Reshaping a nanobody against a CARD domain

A glutamine near the end of a helix was the most distinctive residue of this site, touched by both CDR1 and CDR3 of the starting nanobody. It belonged to the target, a CARD domain-containing protein from Percomorphaceae. Every structure and binding effect described here was computed, and none was measured.

Target sequence: MLFSVRSQFVDAVSDPVLNKMLDQLLQQDIINDEEKDSVATKTKADKARTLIDMVRKKGARASSDVIKLIRKLDVHLSEKLHLS

Starting nanobody, numbered sequentially rather than by an antibody scheme: DVQLVESGGGLVNPGGSLRLSCAASGRNFGTHDLGWFRQAPGKEREFVVAINSDGRTKDAVSLEGRFTISRDNAKNTVYLQINSLRPEDTAVYYCASEMFPLGDISGLEEQYDYWGQGTLVTVSS

Computed backbone of the complex, before any changes:
């Protein structure tokens, strides 16, 4: 699922949304502090690529949780990616 | 992975009380918003009460405060205390969890990400 929308996500996501995603993923232990810090220091496009690839590599459950998070944070992005 | 299992349902007399439990699996239970919903026979599922991580609650106005939610984060459990039971309270009661509670406590079922299978409460008439 996330692989198929990877390029659209990178192009369309905003930096504020990425930062909110990182905070929420850390709060839910989907990522750890080291992972958050390594992503947070990157440029927007690299941050988006690293985040989506990290989540995808964590498996189907993490990917499903991120989809739920996108729907809550940015309904426009969710619609553009056909996640609802 | 979040799993929710309700228990404590059964047959009770009008005017009685009942406490339902919802055991949650998974890490970070204390960060979720938790809610109770119910579905009476032939009716749509409706909001009962919810509680956030800070202990603030939201009640359905029509239930007149007879329903009290509490949580025990050490036991990963949420409770529903039902007082002054009436025959119209007969329903399947569902526990639900909102994993990413970004806003205020919601009574809208579409905001809840994980659901239990429900426990039946029957109030004799």
């Amino acid at each position: 699922m996330l692989f198929s929308v990877r390029s659209q996500f990178v192009d369309a996501v905003s930096d504020p949304v990425l930062n909110k995603m990182l905070d929420q993923l850390l709060q839910q232990d989907i990522i750890n502090d080291e992972e958050k810090d390594s992503v947070a220091t990157k440029t927007k496009a690299d941050k988006a690529r690293t985040l989506i690839d990290m989540v995808r590599k964590k498996g189907a459950r993490a990917s499903s949780d991120v989809i739920k998070l996108i729907r809550k944070l940015d309904v426009h992005l969710s619609e553009k990616l056909h996640l609802s | 992975d979040v799993q929710l299992v309700e228990s404590g349902g059964g047959l009770v007399n009008p005017g009685g009380s009942l406490r339902l439990s919802c055991a949650a699996s998974g890490r970070n239970f204390g960060t979720h918003d938790l809610g109770w919903f119910r579905q009476a026979p032939g009716k749509e599922r409706e909001f009962v009460v919810a509680i956030n991580s800070d202990g603030r609650t939201k009640d359905a106005v029509s239930l007149e405060g007879r329903f009290t939610i509490s949580r025990d984060n050490a036991k990963n459990t949420v409770y529903l205390q039902i007082n002054s039971l009436r025959p119209e309270d007969t329903a399947v009661y569902y526990c639900a969890s909102e994993m990413f509670p970004l806003g205020d406590i919601s009574g809208l079922e579409e905001q809840y990400d994980y659901w239990g299978q429900g426990t039946l409460v029957t109030v004799s008439s």

That glutamine, the target's Gln28, lay beside Gln24 and Gln27, with Asp29 in the following loop. The target's Leu69 and Leu73 offered nonpolar surface, and its Arg61, Asp65, Lys68 and Lys72 offered charges. Each round made replacements in the baseline, the best binder so far, and was compared with it.

Round 1 combined Arg27Leu, Phe100Tyr and Leu102Trp, and the predicted hold on the target loosened. In CDR1, Arg27 had formed a salt bridge with the target's Asp29. In CDR3, Phe100 had rested against the target's Gln24, Gln28, Asp65 and Leu69, and Leu102 against its Gln24, Lys72 and Leu73. The variant could not be placed reliably, but the larger side chains may have crowded the interface.

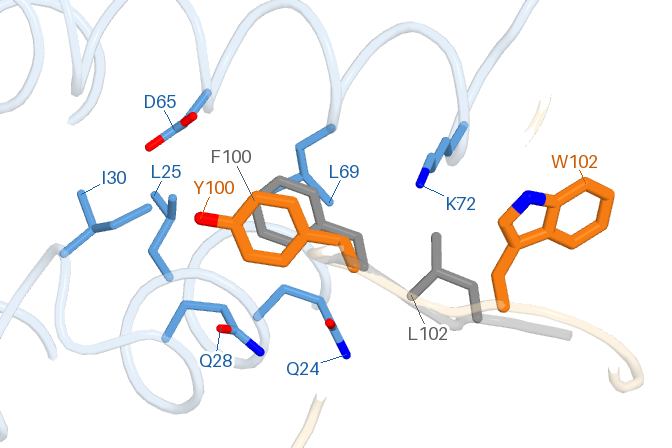
Leu102Trp and Phe100Tyr, laid onto the earlier pose near the target's Gln24, Gln28, Leu69 and Lys72, with old side chains gray, new ones orange and target residues blue. Here and below, any dashes link polar atoms that lie close in one sampled model; a bond that most other predictions lack is treated as absent in the text.

In round 2, the binder bearing Arg27Tyr, Met99Tyr and Leu102Phe was predicted to stick far worse than the baseline. Met99 of CDR3 had lain against the target's Gln28 and Asp65, with a backbone hydrogen bond to the former. No dependable pose emerged. Rings may have fitted poorly where more flexible side chains had been, though none could be blamed individually.

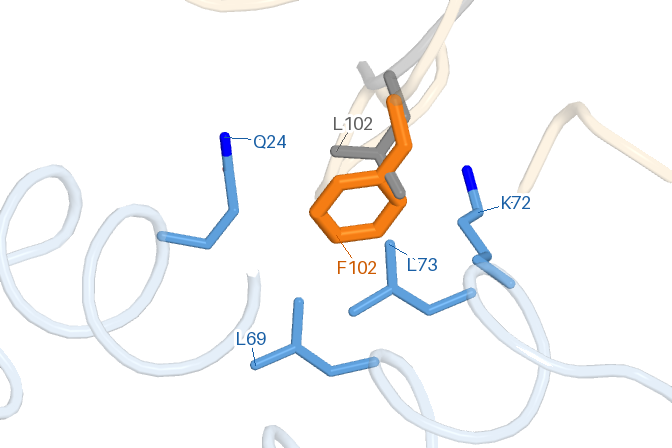
Leu102Phe with the target's Gln24, Leu69, Lys72 and Leu73.

Round 3 put Thr31Ser and Phe100Asp in place, and the computed binding was much weaker. Thr31 of CDR1 had touched the target's Gln27 and hydrogen-bonded to its Gln28. The new arrangement was uncertain. Serine could in principle keep that bond, whereas aspartate gave up the ring at position 100 and would bring a like charge near the target's Asp65.

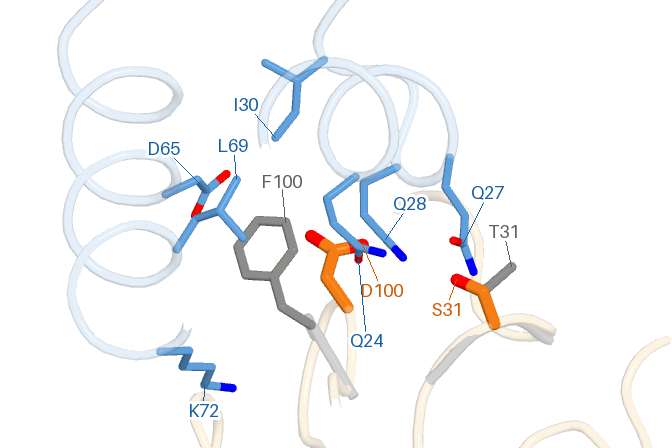
Phe100Asp and Thr31Ser, laid onto the earlier pose near the target's Gln27, Gln28, Asp65 and Leu69.

With Asn28Arg, Met99His and Asp113Tyr in round 4, the modelled hold weakened. The binder's Asn28, in CDR1, had hydrogen-bonded to the backbone of the target's Gln27, while Asp113, in CDR3, had leaned on the target's Lys68 and formed a salt bridge with its Lys72. The pose was unresolved, but tyrosine could not have supplied that charge pairing.

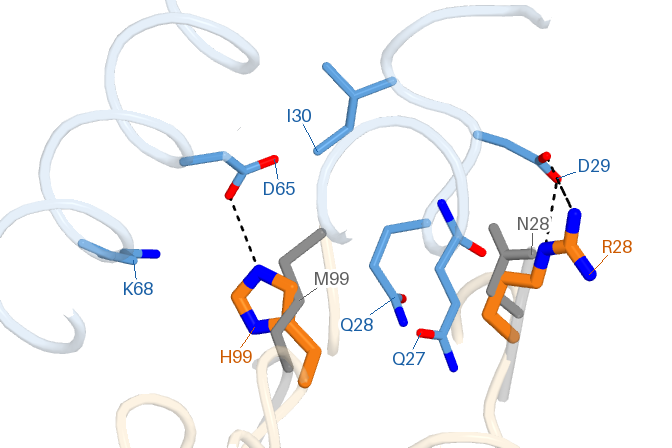
Asn28Arg and Met99His with the target's Gln27, Gln28, Asp29 and Asp65.

In round 5, the binder bearing Asn28Ala, His32Arg and Leu102Gln was expected to stick better than the baseline. Ala28 gave up the hydrogen bond but still touched the target's Gln28, and Arg32 in CDR1 bonded to that glutamine as histidine had. Gln102 traded leucine's packing for a hydrogen bond with the target's Gln24, and Phe100 gained contact with the target's Leu25. An amide may have suited this partly polar patch, though the credit could not be divided. All three replacements entered the baseline.

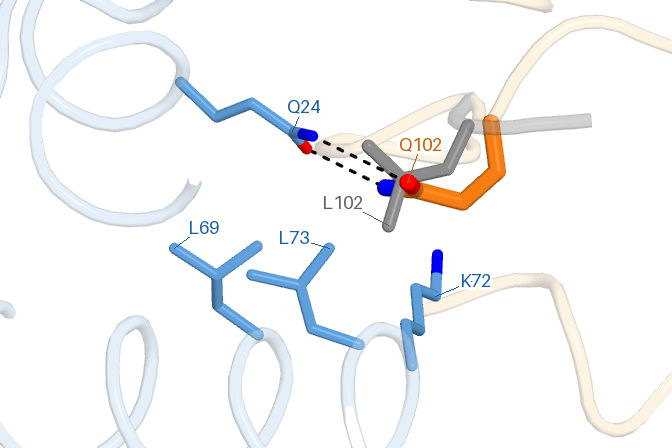
Leu102Gln with the target's Gln24, Leu69, Lys72 and Leu73.

Round 6 introduced Gln102Ser and Tyr114Phe, and the binder was predicted to bind far worse. In the baseline, Tyr114 of CDR3 hydrogen-bonded to the target's Asp65 and Lys68. No trustworthy pose was found, but phenylalanine lacked the tyrosine hydroxyl, and serine was probably too short to reach the target's Gln24.

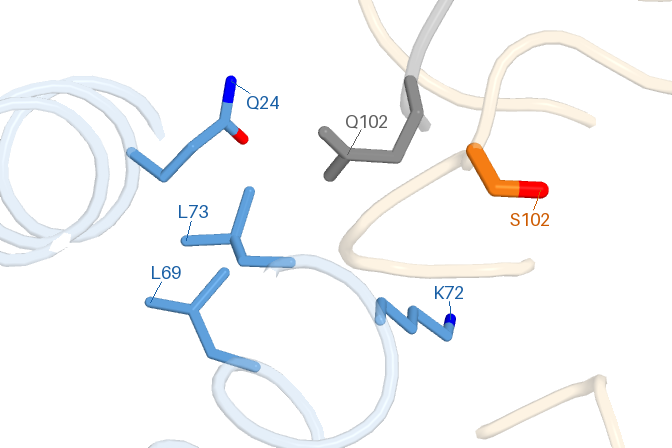
Gln102Ser with the target's Gln24, Leu69, Lys72 and Leu73.

With Met99His and Tyr114Arg in round 7, the predicted grip slackened. His99 still touched the target's Gln28 but lost the backbone hydrogen bond. Arg114 formed a salt bridge with the target's Asp65, yet pressed against its like-charged Arg61. Elsewhere, the binder's Asp1 and Arg27 gained hydrogen bonds to the target's backbone, while Glu98 of CDR3 lost its salt bridge to the target's Lys72. Repulsion and lost bonds may have outweighed the gains.

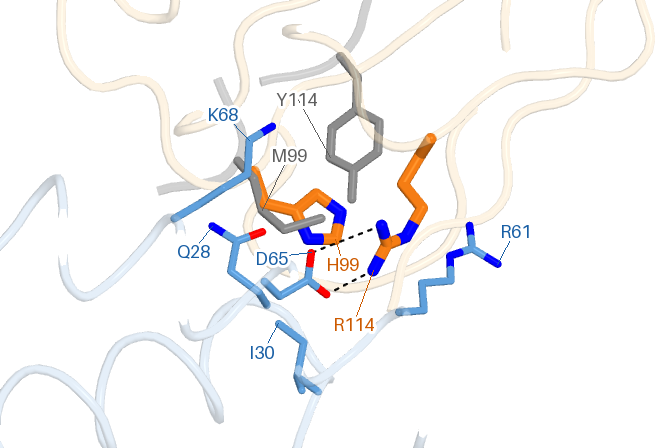
Met99His and Tyr114Arg with the target's Gln28, Arg61, Asp65 and Lys68.

In round 8, the binder bearing Arg27Asn alone was modelled to stick about as well as the baseline, which was retained. The salt bridge with the target's Asp29 gave way to a glancing contact. That bridge apparently contributed little, as is common for charge pairs exposed to water.

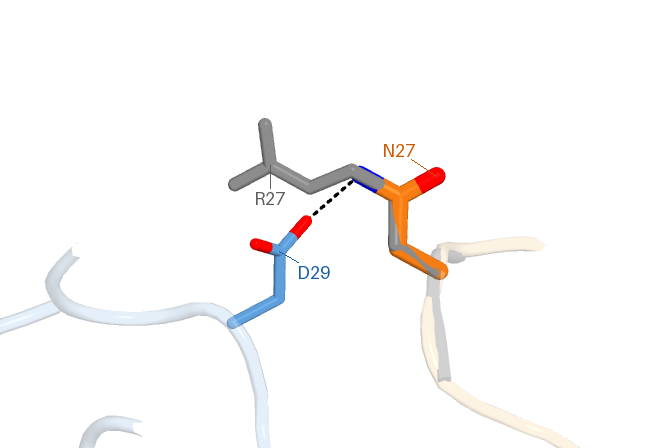
Arg27Asn with the target's Asp29.

Round 9 brought Ala28Gly, Thr31Leu and Gln102Leu, and expected binding fell sharply. The variant had no well-defined placement. Glycine removed the methyl group beside the target's Gln28, and the leucine side chains could not reproduce the hydrogen bonds to its Gln28 and Gln24. The starting binder had accommodated Leu102, so that reversion may not have been the whole cause.

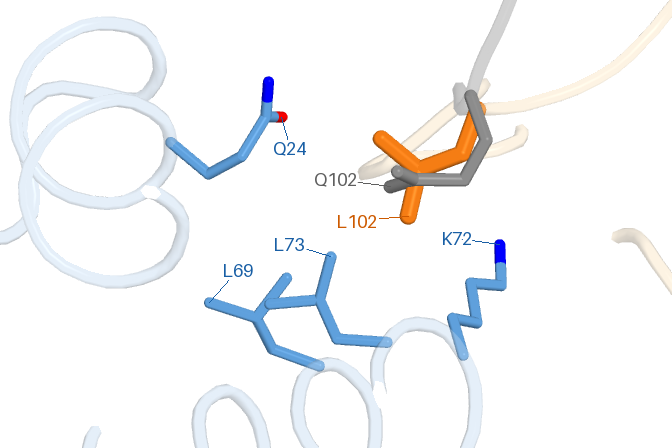
Gln102Leu with the target's Gln24, Leu69, Lys72 and Leu73.

With Arg27Leu, Thr31Asp and Glu98Asp in round 10, the computed hold loosened greatly. The old residues had engaged the target's Asp29, Gln28 and Lys72, respectively, and the new contacts could not be established. Removing a positive charge and adding a negative one in CDR1 may have been unfavorable near the target's Asp29, while position 98 kept its charge.

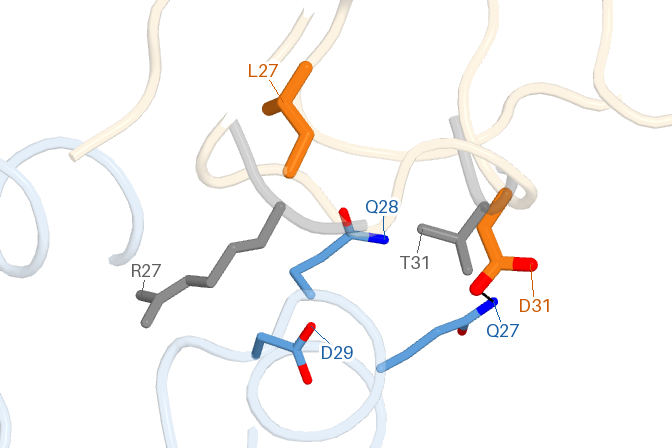
Thr31Asp and Arg27Leu with the target's Gln27, Gln28 and Asp29.

In round 11, the binder bearing only Asp113Tyr was predicted to stick far worse than the baseline. Its pose was uncertain, but this time the change was isolated. A bulky neutral ring had replaced a small acid beside the target's Lys68 and Lys72, suggesting that this basic patch favored the charge, the compact size or both.

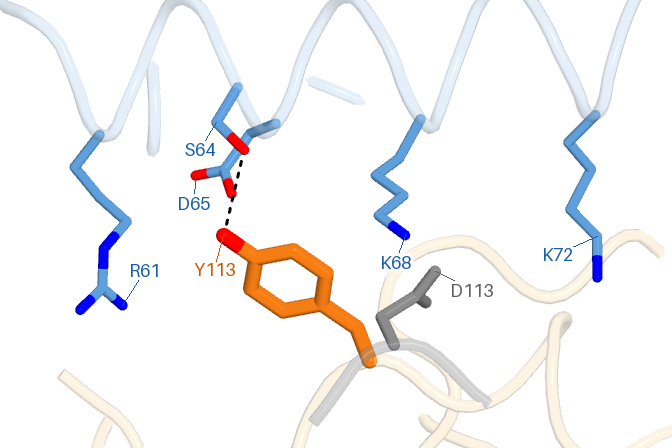
Asp113Tyr with the target's Asp65, Lys68 and Lys72.

Round 12 paired Pro101Ala with Gln111Asp, both in CDR3, and modelled binding was much poorer. Pro101 had only grazed the target's Gln24, and Gln111 had made a backbone hydrogen bond with its Lys72. No reliable complex emerged, and the old contacts did not explain the drop. A change in loop shape was one possibility.

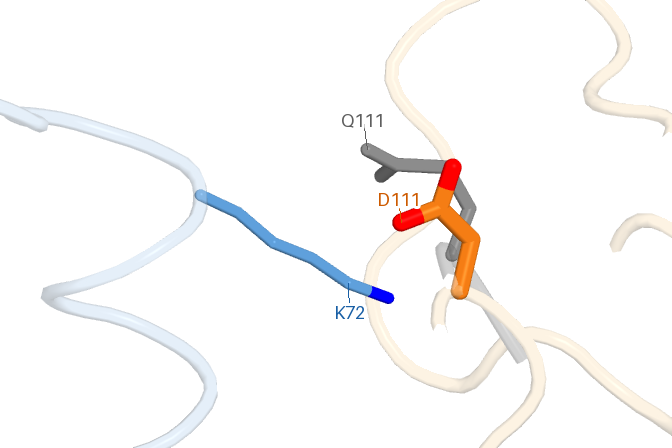
Gln111Asp with the target's Lys72.

With Pro101Asn alone in round 13, the predicted hold became far looser. The variant found no settled position, although proline had scarcely met the target's Gln24. Proline restricts the backbone, so it may have served to hold the neighboring Phe100 and Gln102 in place. A residue with little contact could still matter a great deal.

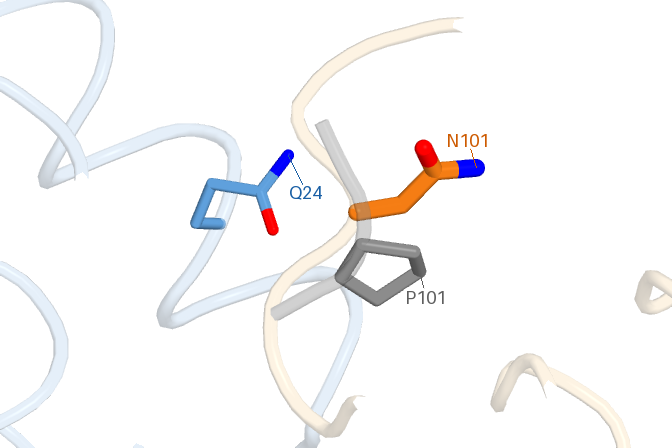
Pro101Asn with the target's Gln24.

In round 14, the binder bearing Ala28Asn and Phe100Leu was expected to stick much worse than the baseline. The first replacement restored the starting residue beside the target's Gln28. The second removed a ring nestled among the target's Gln24, Leu25, Gln28, Ile30, Asp65 and Leu69. The pose was in doubt, but leucine, though also hydrophobic, may have filled that space less well.

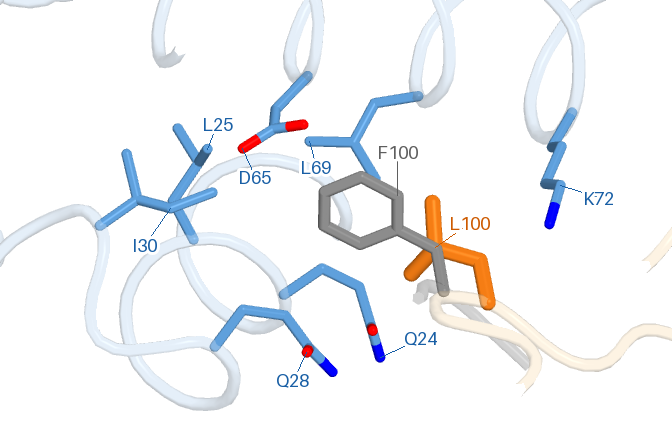
Phe100Leu with the target's Gln24, Leu25, Gln28, Ile30, Asp65 and Leu69.

Round 15 put Arg27Ile, Thr31Val and Asp113Gly in place, and computed binding dropped steeply. The variant could not be positioned with any certainty. Valine kept threonine's shape without a hydroxyl to offer the target's Gln28, and glycine had no charge for its Lys72. Given round 8, these losses probably mattered more than the bridge to the target's Asp29.

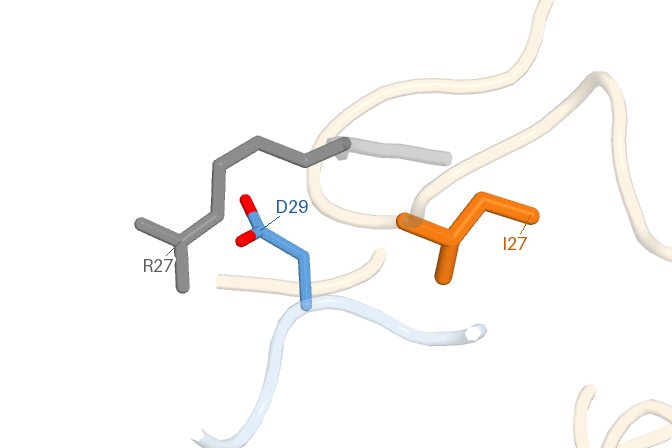
Arg27Ile, laid onto the earlier pose near the target's Asp29.

With Glu98Tyr, Gln102Asn and Tyr114Val in round 16, the expected hold weakened severely. No clear pose was obtained. The replacements removed an acid facing the target's Lys72, shortened the amide reaching its Gln24 and took away the hydroxyl near its Asp65. Any of these could have contributed.

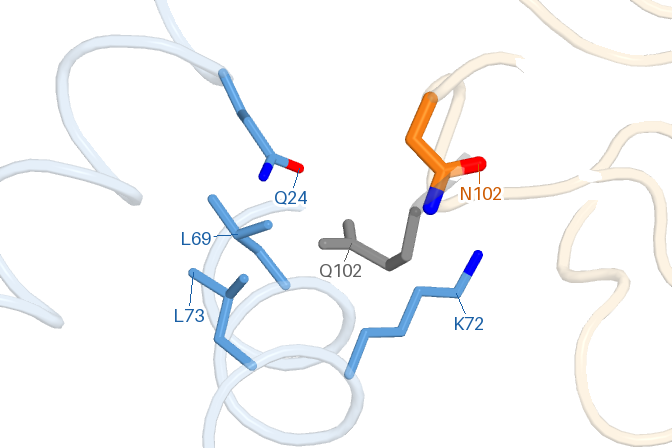
Gln102Asn, laid onto the earlier pose near the target's Gln24, Leu69, Lys72 and Leu73.

In round 17, the binder bearing Ser53Gly and Glu98Asp was predicted to stick better than the baseline. Position 53, in CDR2, had no lasting target contact before or after. Asp98 kept the salt bridge to the target's Lys72, and the binder's Gln102 now rested against that lysine too. The shorter acid may have improved the fit, or glycine may have acted indirectly. Both were carried forward, and Glu98Asp, part of the loss in round 10, proved acceptable in different company.

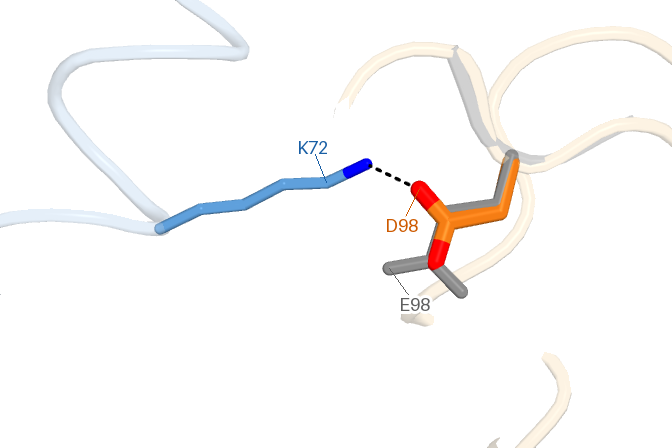
Glu98Asp with the target's Lys72.

Round 18 introduced Met99Ile alone, and predicted binding improved. Ile99 kept the backbone hydrogen bond to the target's Gln28 but lost methionine's packing against that residue and the target's Asp65. The contacts therefore did not explain the gain, although a branched, less flexible side chain may have steadied CDR3. The replacement was kept.

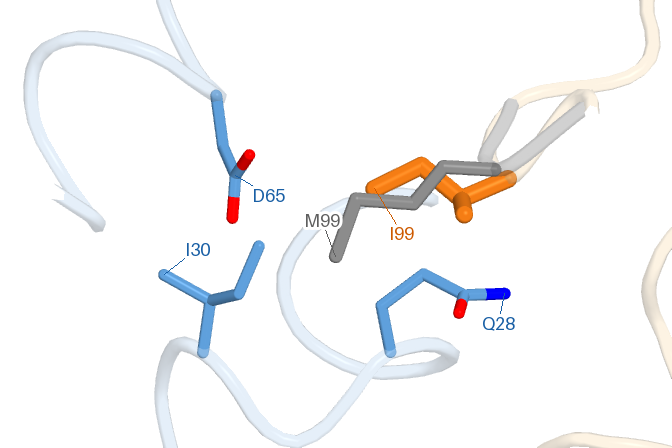
Met99Ile with the target's Gln28, Ile30 and Asp65.

The best design overall carried Asn28Ala, His32Arg, Ser53Gly, Glu98Asp, Met99Ile and Leu102Gln. It was predicted to bind far better than the starting nanobody, with a confidently modelled interface.

Final sequence: DVQLVESGGGLVNPGGSLRLSCAASGRAFGTRDLGWFRQAPGKEREFVVAINGDGRTKDAVSLEGRFTISRDNAKNTVYLQINSLRPEDTAVYYCASDIFPQGDISGLEEQYDYWGQGTLVTVSS

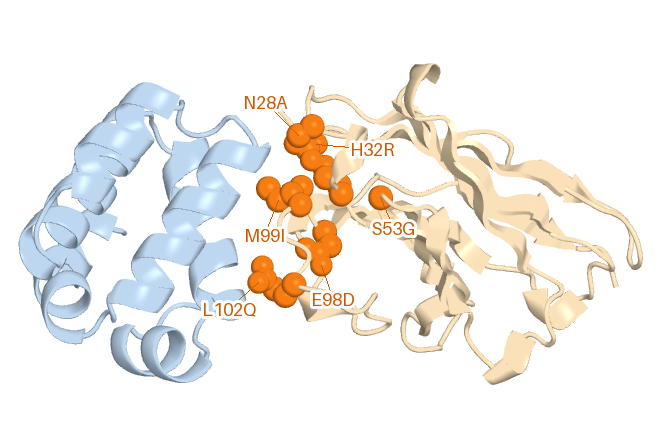
The whole final complex, with the target pale blue, the binder pale orange and side chains that differ from the start as orange spheres.

The predictions favored a binder that centered Phe100 among the target's Leu25, Ile30 and Leu69 and surrounded it with polar contacts. The target's Gln28 took hydrogen bonds from the binder's Thr31, Arg32 and the backbone of Ile99, with a small Ala28 alongside. The target's Lys72 was best met by compact acids at binder positions 98 and 113 and the backbone of Gln111, its Gln24 by a long amide at 102, and its Asp65 by a tyrosine at 114. The binder's Arg27 salt bridge appeared dispensable.

The clearest things to avoid, each predicted from a lone replacement, were trading Asp113 for a bulky neutral ring and Pro101 for asparagine. More tentatively, since they came in combinations, the predictions disfavored replacing Phe100 or Thr31, putting rings at binder positions 99 or 102, and placing a positive charge at 114 beside the target's Arg61.